# Designing an antibody Fv against a HicA toxin

Our target was an addiction module toxin of the HicA family, from Bacteroidales. Its site spanned one side of a helix, the neighboring strands and two loops.

Here is the target sequence: MKVLKVKVVMTILEANGWIHVRTRGDHWIYRKEGEARPIPVPGNPNDDLAIGTLKSIFRQAGITDEDLKNY

And here is the antibody Fv we started from: VH: EVKLEESGGGLVQAGGSMKLSCVASGFTFSDHGMNWVRQSPEKGLEWVAEIRSKSMSYATHYAESVKGRFSISRDDSRSTVYLQMNNLRAEDTGIYYCTRNFDYTPDGRHYWGQGTSVTVSS VL: DIVLTQSPASLAVSPGQRATISCRPSESLLVANRNFLNWFQQKPGQPPKLLIYAASKLASGVPARFTGSGSGTDFSLNIHPMEEDDIAMYFCQQTLSSRRTFGGGTKLEIK

Numbering runs sequentially along each chain, without an antibody numbering scheme. Nothing was measured in a lab: the structures and the effects of mutations were all computed predictions.

At the outset, the heavy chain met target T23 and W28 on the strands and surrounded the loop residue D26 with hydrogen bonds. The light chain covered target K7, M10 and E14 on the helix, and both chains reached the target loop from N44 to D47. Each trial was built on, and compared with, the best design so far, which I will call the template.

## 1. Light-chain R34V

Following light-chain R34V, the Fv was predicted to bind more strongly, and this became the template. The arginine had hydrogen-bonded to target H20 and rested against H20 and W28, whereas valine only grazed H20. Elsewhere, light-chain A32 gained contact with target M10 and heavy-chain H32 lost target G25. A better fit against the helix may have outweighed the losses.

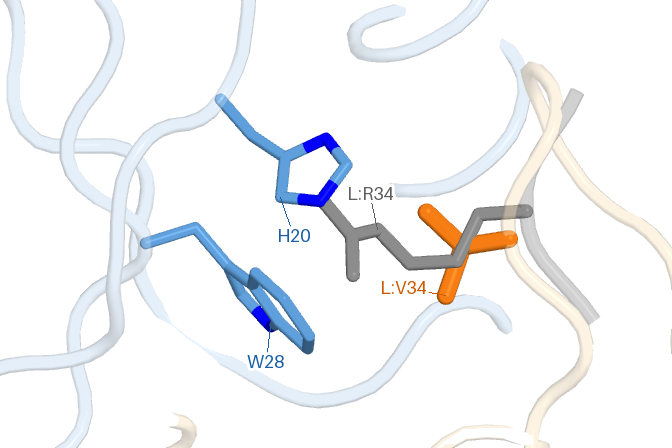
Light-chain R34V beside target H20 and W28, with the old side chain gray, the new one orange and target residues blue. Here and below, any dashes link polar atoms that lie close in one sampled model; a bond that most other predictions lack is treated as absent in the text.

## 2. Light-chain R100G

Light-chain R100G was evaluated for its effect on binding, and the prediction was unfavorable, so the template stayed. This CDR-L3 arginine had merely brushed target N44. Glycine made no lasting contact, and the Fv docked differently. So small a contact hardly explains that; perhaps the arginine supported the antibody's own loops.

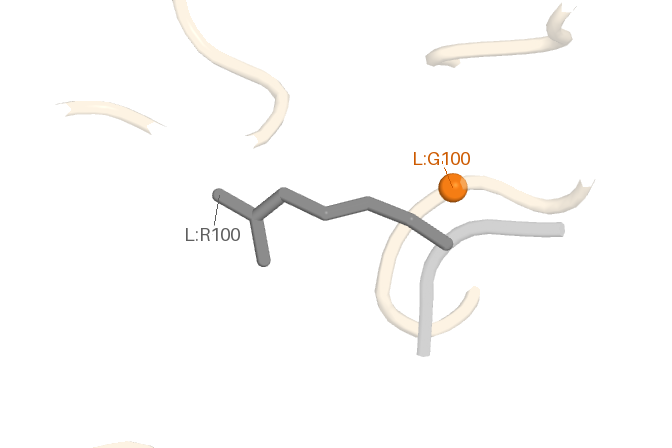
Light-chain R100G with the models superimposed and no target residue near enough to draw.

## 3. Heavy-chain N101G; light-chain N33G, F36Y, R100M

What heavy-chain N101G with light-chain N33G, F36Y and R100M did to predicted binding was weaken it greatly, and the set was dropped. In the template, heavy-chain N101 had hydrogen-bonded to target D26, and light-chain F36 had nestled against target M10, W28 and P45. The variant gave no reliable complex, so we could not trace the damage to one mutation.

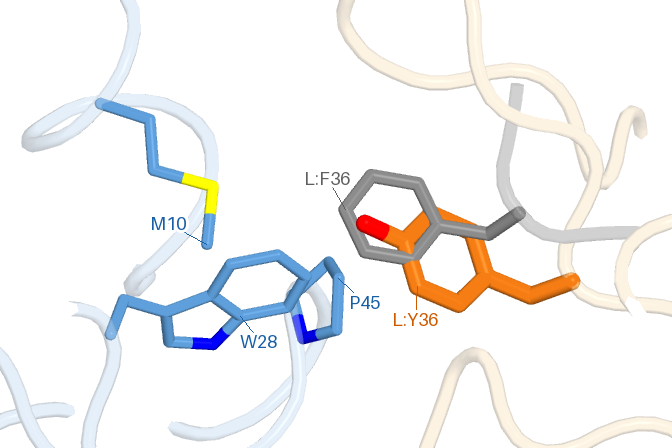
Light-chain F36Y with target M10, W28 and P45.

## 4. Light-chain S97D

Computationally, the Fv carrying light-chain S97D bound comparably to the template, which we kept. Serine had skimmed target N44 and N46, and aspartate settled against N46. Notice that a closer contact did not automatically make a better design.

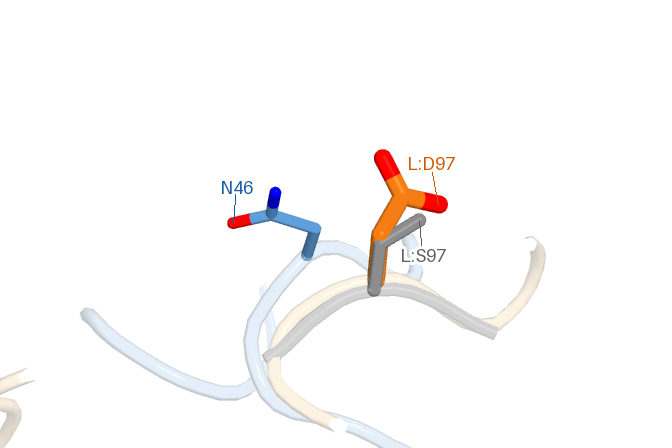
Light-chain S97D next to target N46.

## 5. Heavy-chain G33R, S53R, S55Q; light-chain R100T

Basically, heavy-chain G33R, S53R and S55Q with light-chain R100T pushed predicted binding sharply downward, and none was retained. Heavy-chain G33 and S53 had both hydrogen-bonded to target D26. Arginines might seem natural partners for an aspartate, but these may have crowded a spot suited to small residues. With four mutations and no trustworthy structure, that remained a guess.

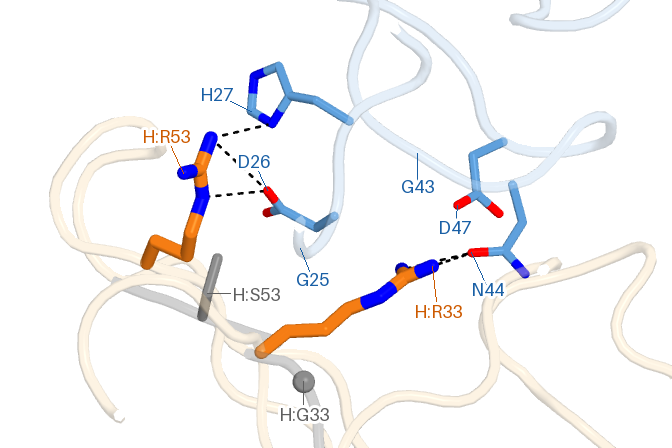
Heavy-chain S53R and G33R among target G25, D26, H27, N44 and D47.

## 6. Heavy-chain S55G, Y104V, T105A

In this Fv, heavy-chain S55G, Y104V and T105A reduced predicted binding, leaving the template unchanged. Heavy-chain Y104 had lain against target T23 and W28, and T105 against target R22. Their smaller replacements scarcely reached the strand, while the glycine lost the serine's faint contacts. Heavy-chain N101 also lost its hydrogen bond to target D26. Uncovering the strands was a plausible cause.

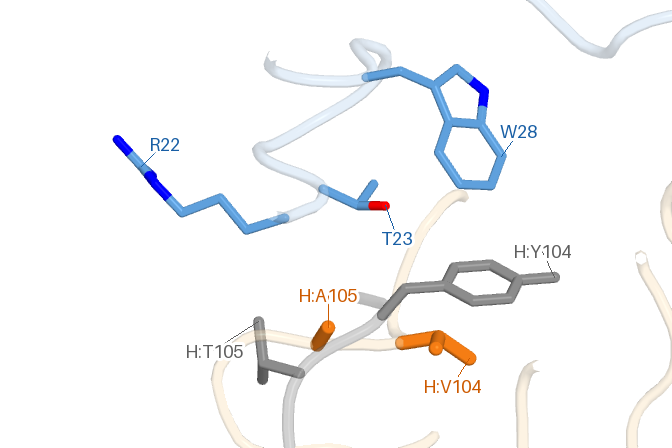
Heavy-chain Y104V and T105A facing target R22, T23 and W28.

## 7. Light-chain V31A

Following light-chain V31A, the Fv was expected to bind more weakly, so valine stayed. It had packed against target K7 and M10, whereas alanine touched K7 and P45. Light-chain A32 also lost target E14, and light-chain F36 lost target M10. This single mutation suggested that valine's nonpolar bulk helped seat CDR-L1 on the helix.

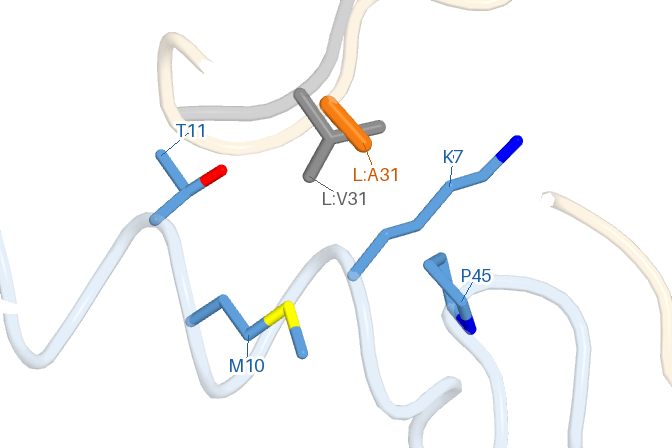
Light-chain V31A with target K7, M10, T11 and P45.

## 8. Heavy-chain D31E, Y104W; light-chain A32V, L96Y

Heavy-chain D31E and Y104W were evaluated with light-chain A32V and L96Y, and the computed call was favorable. All four entered the template.

Light-chain Y96 kept leucine's contacts with target P45 and N46, and its longer, hydroxyl-tipped side chain added packing and a hydrogen bond with target K7. Heavy-chain W104 still covered target T23 and W28, adding a backbone hydrogen bond with T23. Light-chain V32 traded target M10 for T11 while keeping E14, and heavy-chain E31 remained peripheral. Fuller packing probably helped, though no mutation could be credited alone.

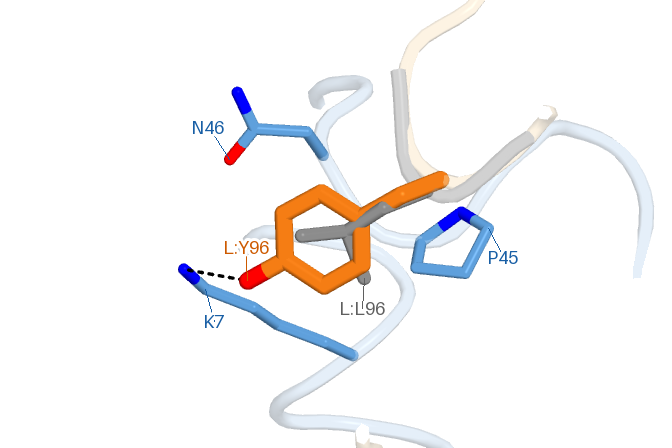
Light-chain L96Y beside target K7, P45 and N46.

## 9. Heavy-chain N101Y, F102Q, D103Y; light-chain V31Q

What heavy-chain N101Y, F102Q and D103Y with light-chain V31Q did to modelled binding was weaken it severely, and we kept the template. The three CDR-H3 residues lost their hydrogen bonds with target D26, T23 and G25. The Fv sat differently, with light-chain Q31 bonding to the backbone of target V3 and K5, away from valine's nonpolar patch. The new contacts apparently could not replace the old.

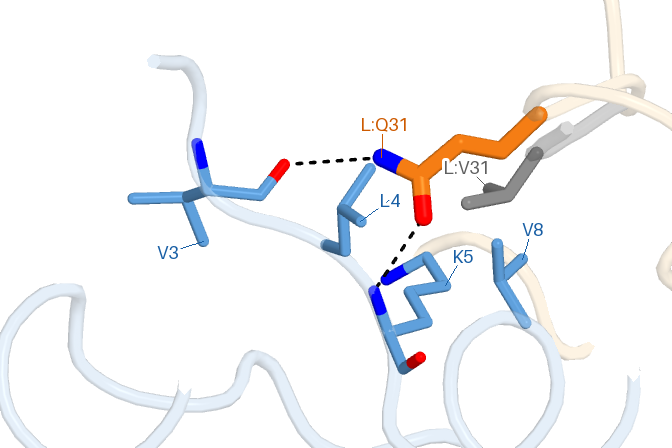
Light-chain V31Q in superimposed models, with target V3, L4, K5 and V8.

## 10. Heavy-chain S53F; light-chain Y96H

Computationally, the Fv carrying heavy-chain S53F and light-chain Y96H bound far less favorably than the template, and it was discarded. Both mutations removed a hydroxyl: the serine had hydrogen-bonded to target D26, and the tyrosine to target K7. Crowding near D26 or shorter reach toward K7 might have mattered, but the complex was too uncertain to tell.

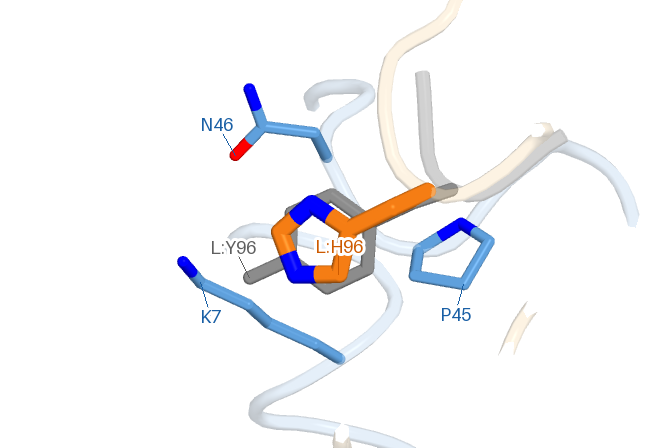
Light-chain Y96H overlaid on the template complex, with target K7, P45 and N46.

## 11. Light-chain V34R, S97D

Basically, light-chain V34R and S97D pushed predicted binding upward, and both were carried forward. Where valine had grazed target H20, arginine packed against it and formed a salt bridge with target E14. The aspartate hydrogen-bonded to target N46, despite the nearby negative charge of target D47. Heavy-chain F102 gained packing around target D26, while heavy-chain G33 and N101 lost their hydrogen bonds to it.

Remember that removing this arginine had helped earlier, when it made no such salt bridge, and that S97D alone had been neutral. Their value seemed to depend on their surroundings.

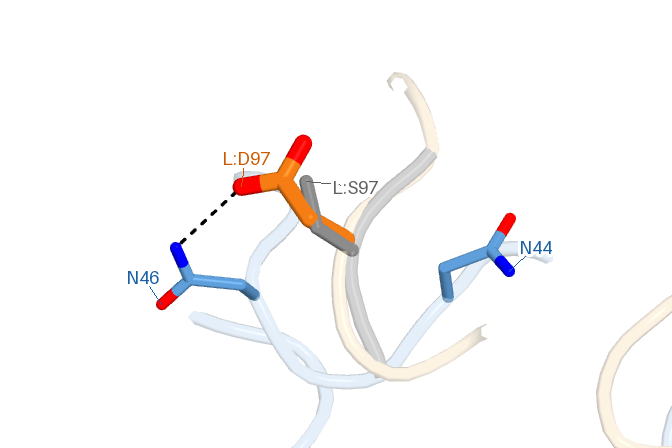
Light-chain S97D with target N44 and N46.

## 12. Heavy-chain F102Y, D107K; light-chain V31I

In this Fv, heavy-chain F102Y and D107K with light-chain V31I greatly reduced predicted binding and were set aside. Heavy-chain F102 had fitted among target T23, D26, H27 and W28, and light-chain V31 among target K7, M10 and P45. Those spots may have lacked spare room, or target R22 may have repelled the lysine. No dependable structure emerged to settle it.

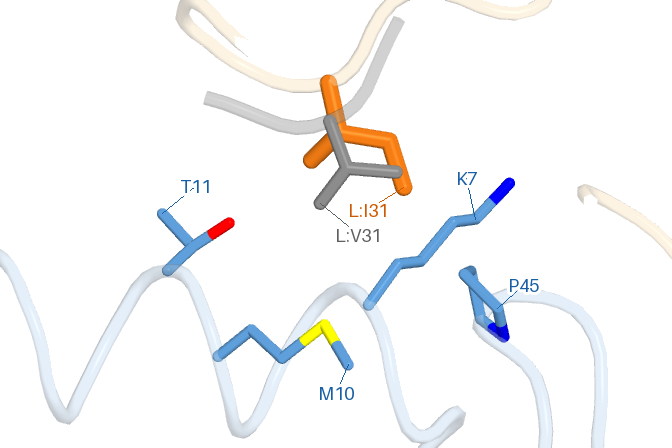
Light-chain V31I overlaid on the template complex, with target K7, M10, T11 and P45.

## 13. Heavy-chain D103E

Following heavy-chain D103E, the Fv was predicted to bind about as strongly as before, and the template stood. The longer acid exchanged a glancing contact with target N44 for one with T23. Heavy-chain G33, S53 and M56 gained contacts with target D26 while heavy-chain F102 lost packing, so the shifts may have cancelled.

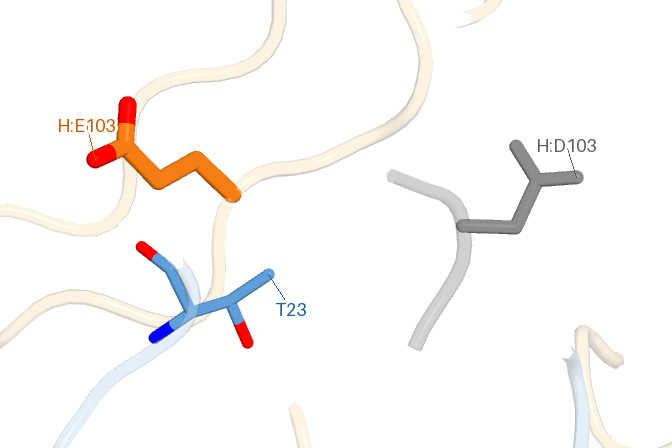
Heavy-chain D103E in superimposed models, near target T23.

## 14. Heavy-chain R52S, M56H, D107H

Heavy-chain R52S, M56H and D107H were evaluated together, and the prediction was strongly unfavorable, so none was kept. The arginine had supplied a salt bridge to target D47 and a hydrogen bond to target N44; serine made neither. Heavy-chain H56 preserved methionine's packing on target H27 and P42, and heavy-chain D107 had been marginal. Losing arginine was the likeliest explanation, although heavy-chain F102 also lost packing.

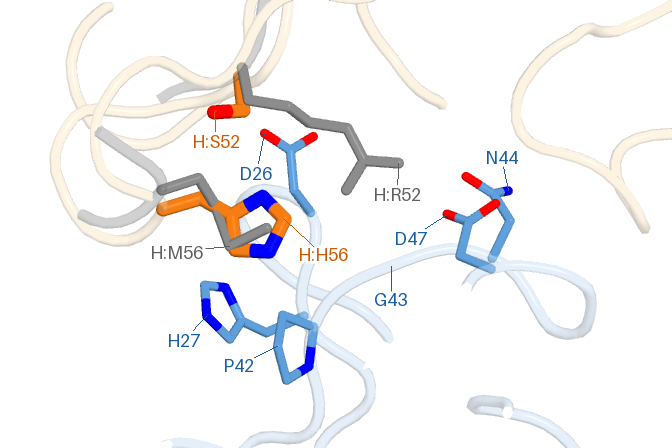
Heavy-chain M56H and R52S with target D26, H27, P42, N44 and D47.

## 15. Heavy-chain E31Q, D103R; light-chain F36Q, D97N

What heavy-chain E31Q and D103R with light-chain F36Q and D97N did to expected binding was weaken it drastically, and the template held. The set removed three acids, along with the ring that had rested on target M10, W28 and P45. Glutamine probably suited that nonpolar patch poorly, but the Fv could not be placed with confidence, leaving the cause open.

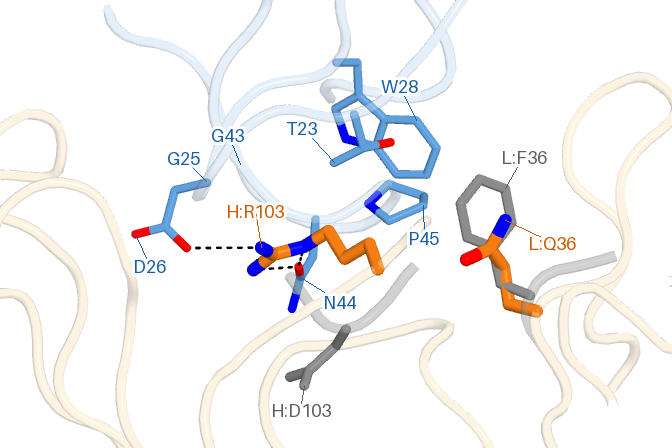
Heavy-chain D103R and light-chain F36Q near target T23, D26, W28, N44 and P45.

## 16. Heavy-chain M56N, T105P, G108A

Computationally, the Fv carrying heavy-chain M56N, T105P and G108A bound more favorably than the template and replaced it. Asparagine traded methionine's packing for light touches, proline just reached target R22, and alanine stayed off the target. Elsewhere, heavy-chain D103 packed against target T23, and heavy-chain W104 bonded to it backbone to backbone. Target D26 regained its hydrogen bond with heavy-chain G33 but lost those with heavy-chain S53. The mutated residues' own contacts explained little; proline may have steadied CDR-H3.

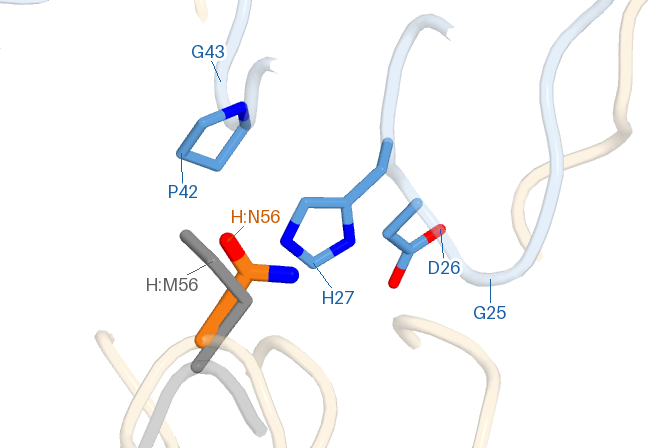
Heavy-chain M56N among target G25, D26, H27, P42 and G43.

## What this target wanted

That last template was the best overall, predicted to bind far better than the start. It carried heavy-chain D31E, M56N, Y104W, T105P and G108A with light-chain A32V, L96Y and S97D, and light-chain R34 had been restored.

Here is its sequence: VH: EVKLEESGGGLVQAGGSMKLSCVASGFTFSEHGMNWVRQSPEKGLEWVAEIRSKSNSYATHYAESVKGRFSISRDDSRSTVYLQMNNLRAEDTGIYYCTRNFDWPPDARHYWGQGTSVTVSS VL: DIVLTQSPASLAVSPGQRATISCRPSESLLVVNRNFLNWFQQKPGQPPKLLIYAASKLASGVPARFTGSGSGTDFSLNIHPMEEDDIAMYFCQQTYDSRRTFGGGTKLEIK

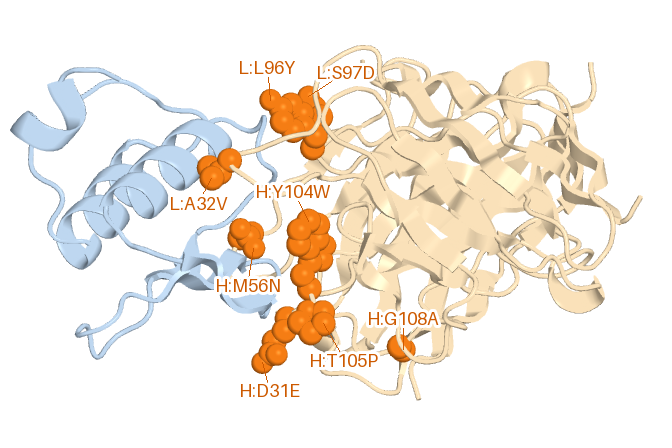
The whole final complex, with the target pale blue, the Fv pale orange and side chains that differ from the start as orange spheres.

On the light chain, the predictions favored valines at 31 and 32 against the target helix, phenylalanine at 36 over target W28 and P45, and tyrosine at 96 reaching target K7. Polar light-chain T95, D97 and S98 hydrogen-bonded along the target loop from N44 to D47. Light-chain R34 was favored in a setting where it reached target E14.

On the heavy chain, they favored a positive arginine at 52 opposite target D47, small residues at 33 and 53 near target D26, and a large aromatic at 104 against target W28, with its backbone bonded to target T23.

They argued against shrinking light-chain V31 to alanine or replacing light-chain R100 with glycine, each tested alone. More tentatively, since these mutations came in groups, they disfavored crowding target D26, removing the salt bridge to target D47, rewriting heavy-chain N101 and F102, and putting more polar side chains at light-chain 31 or 36.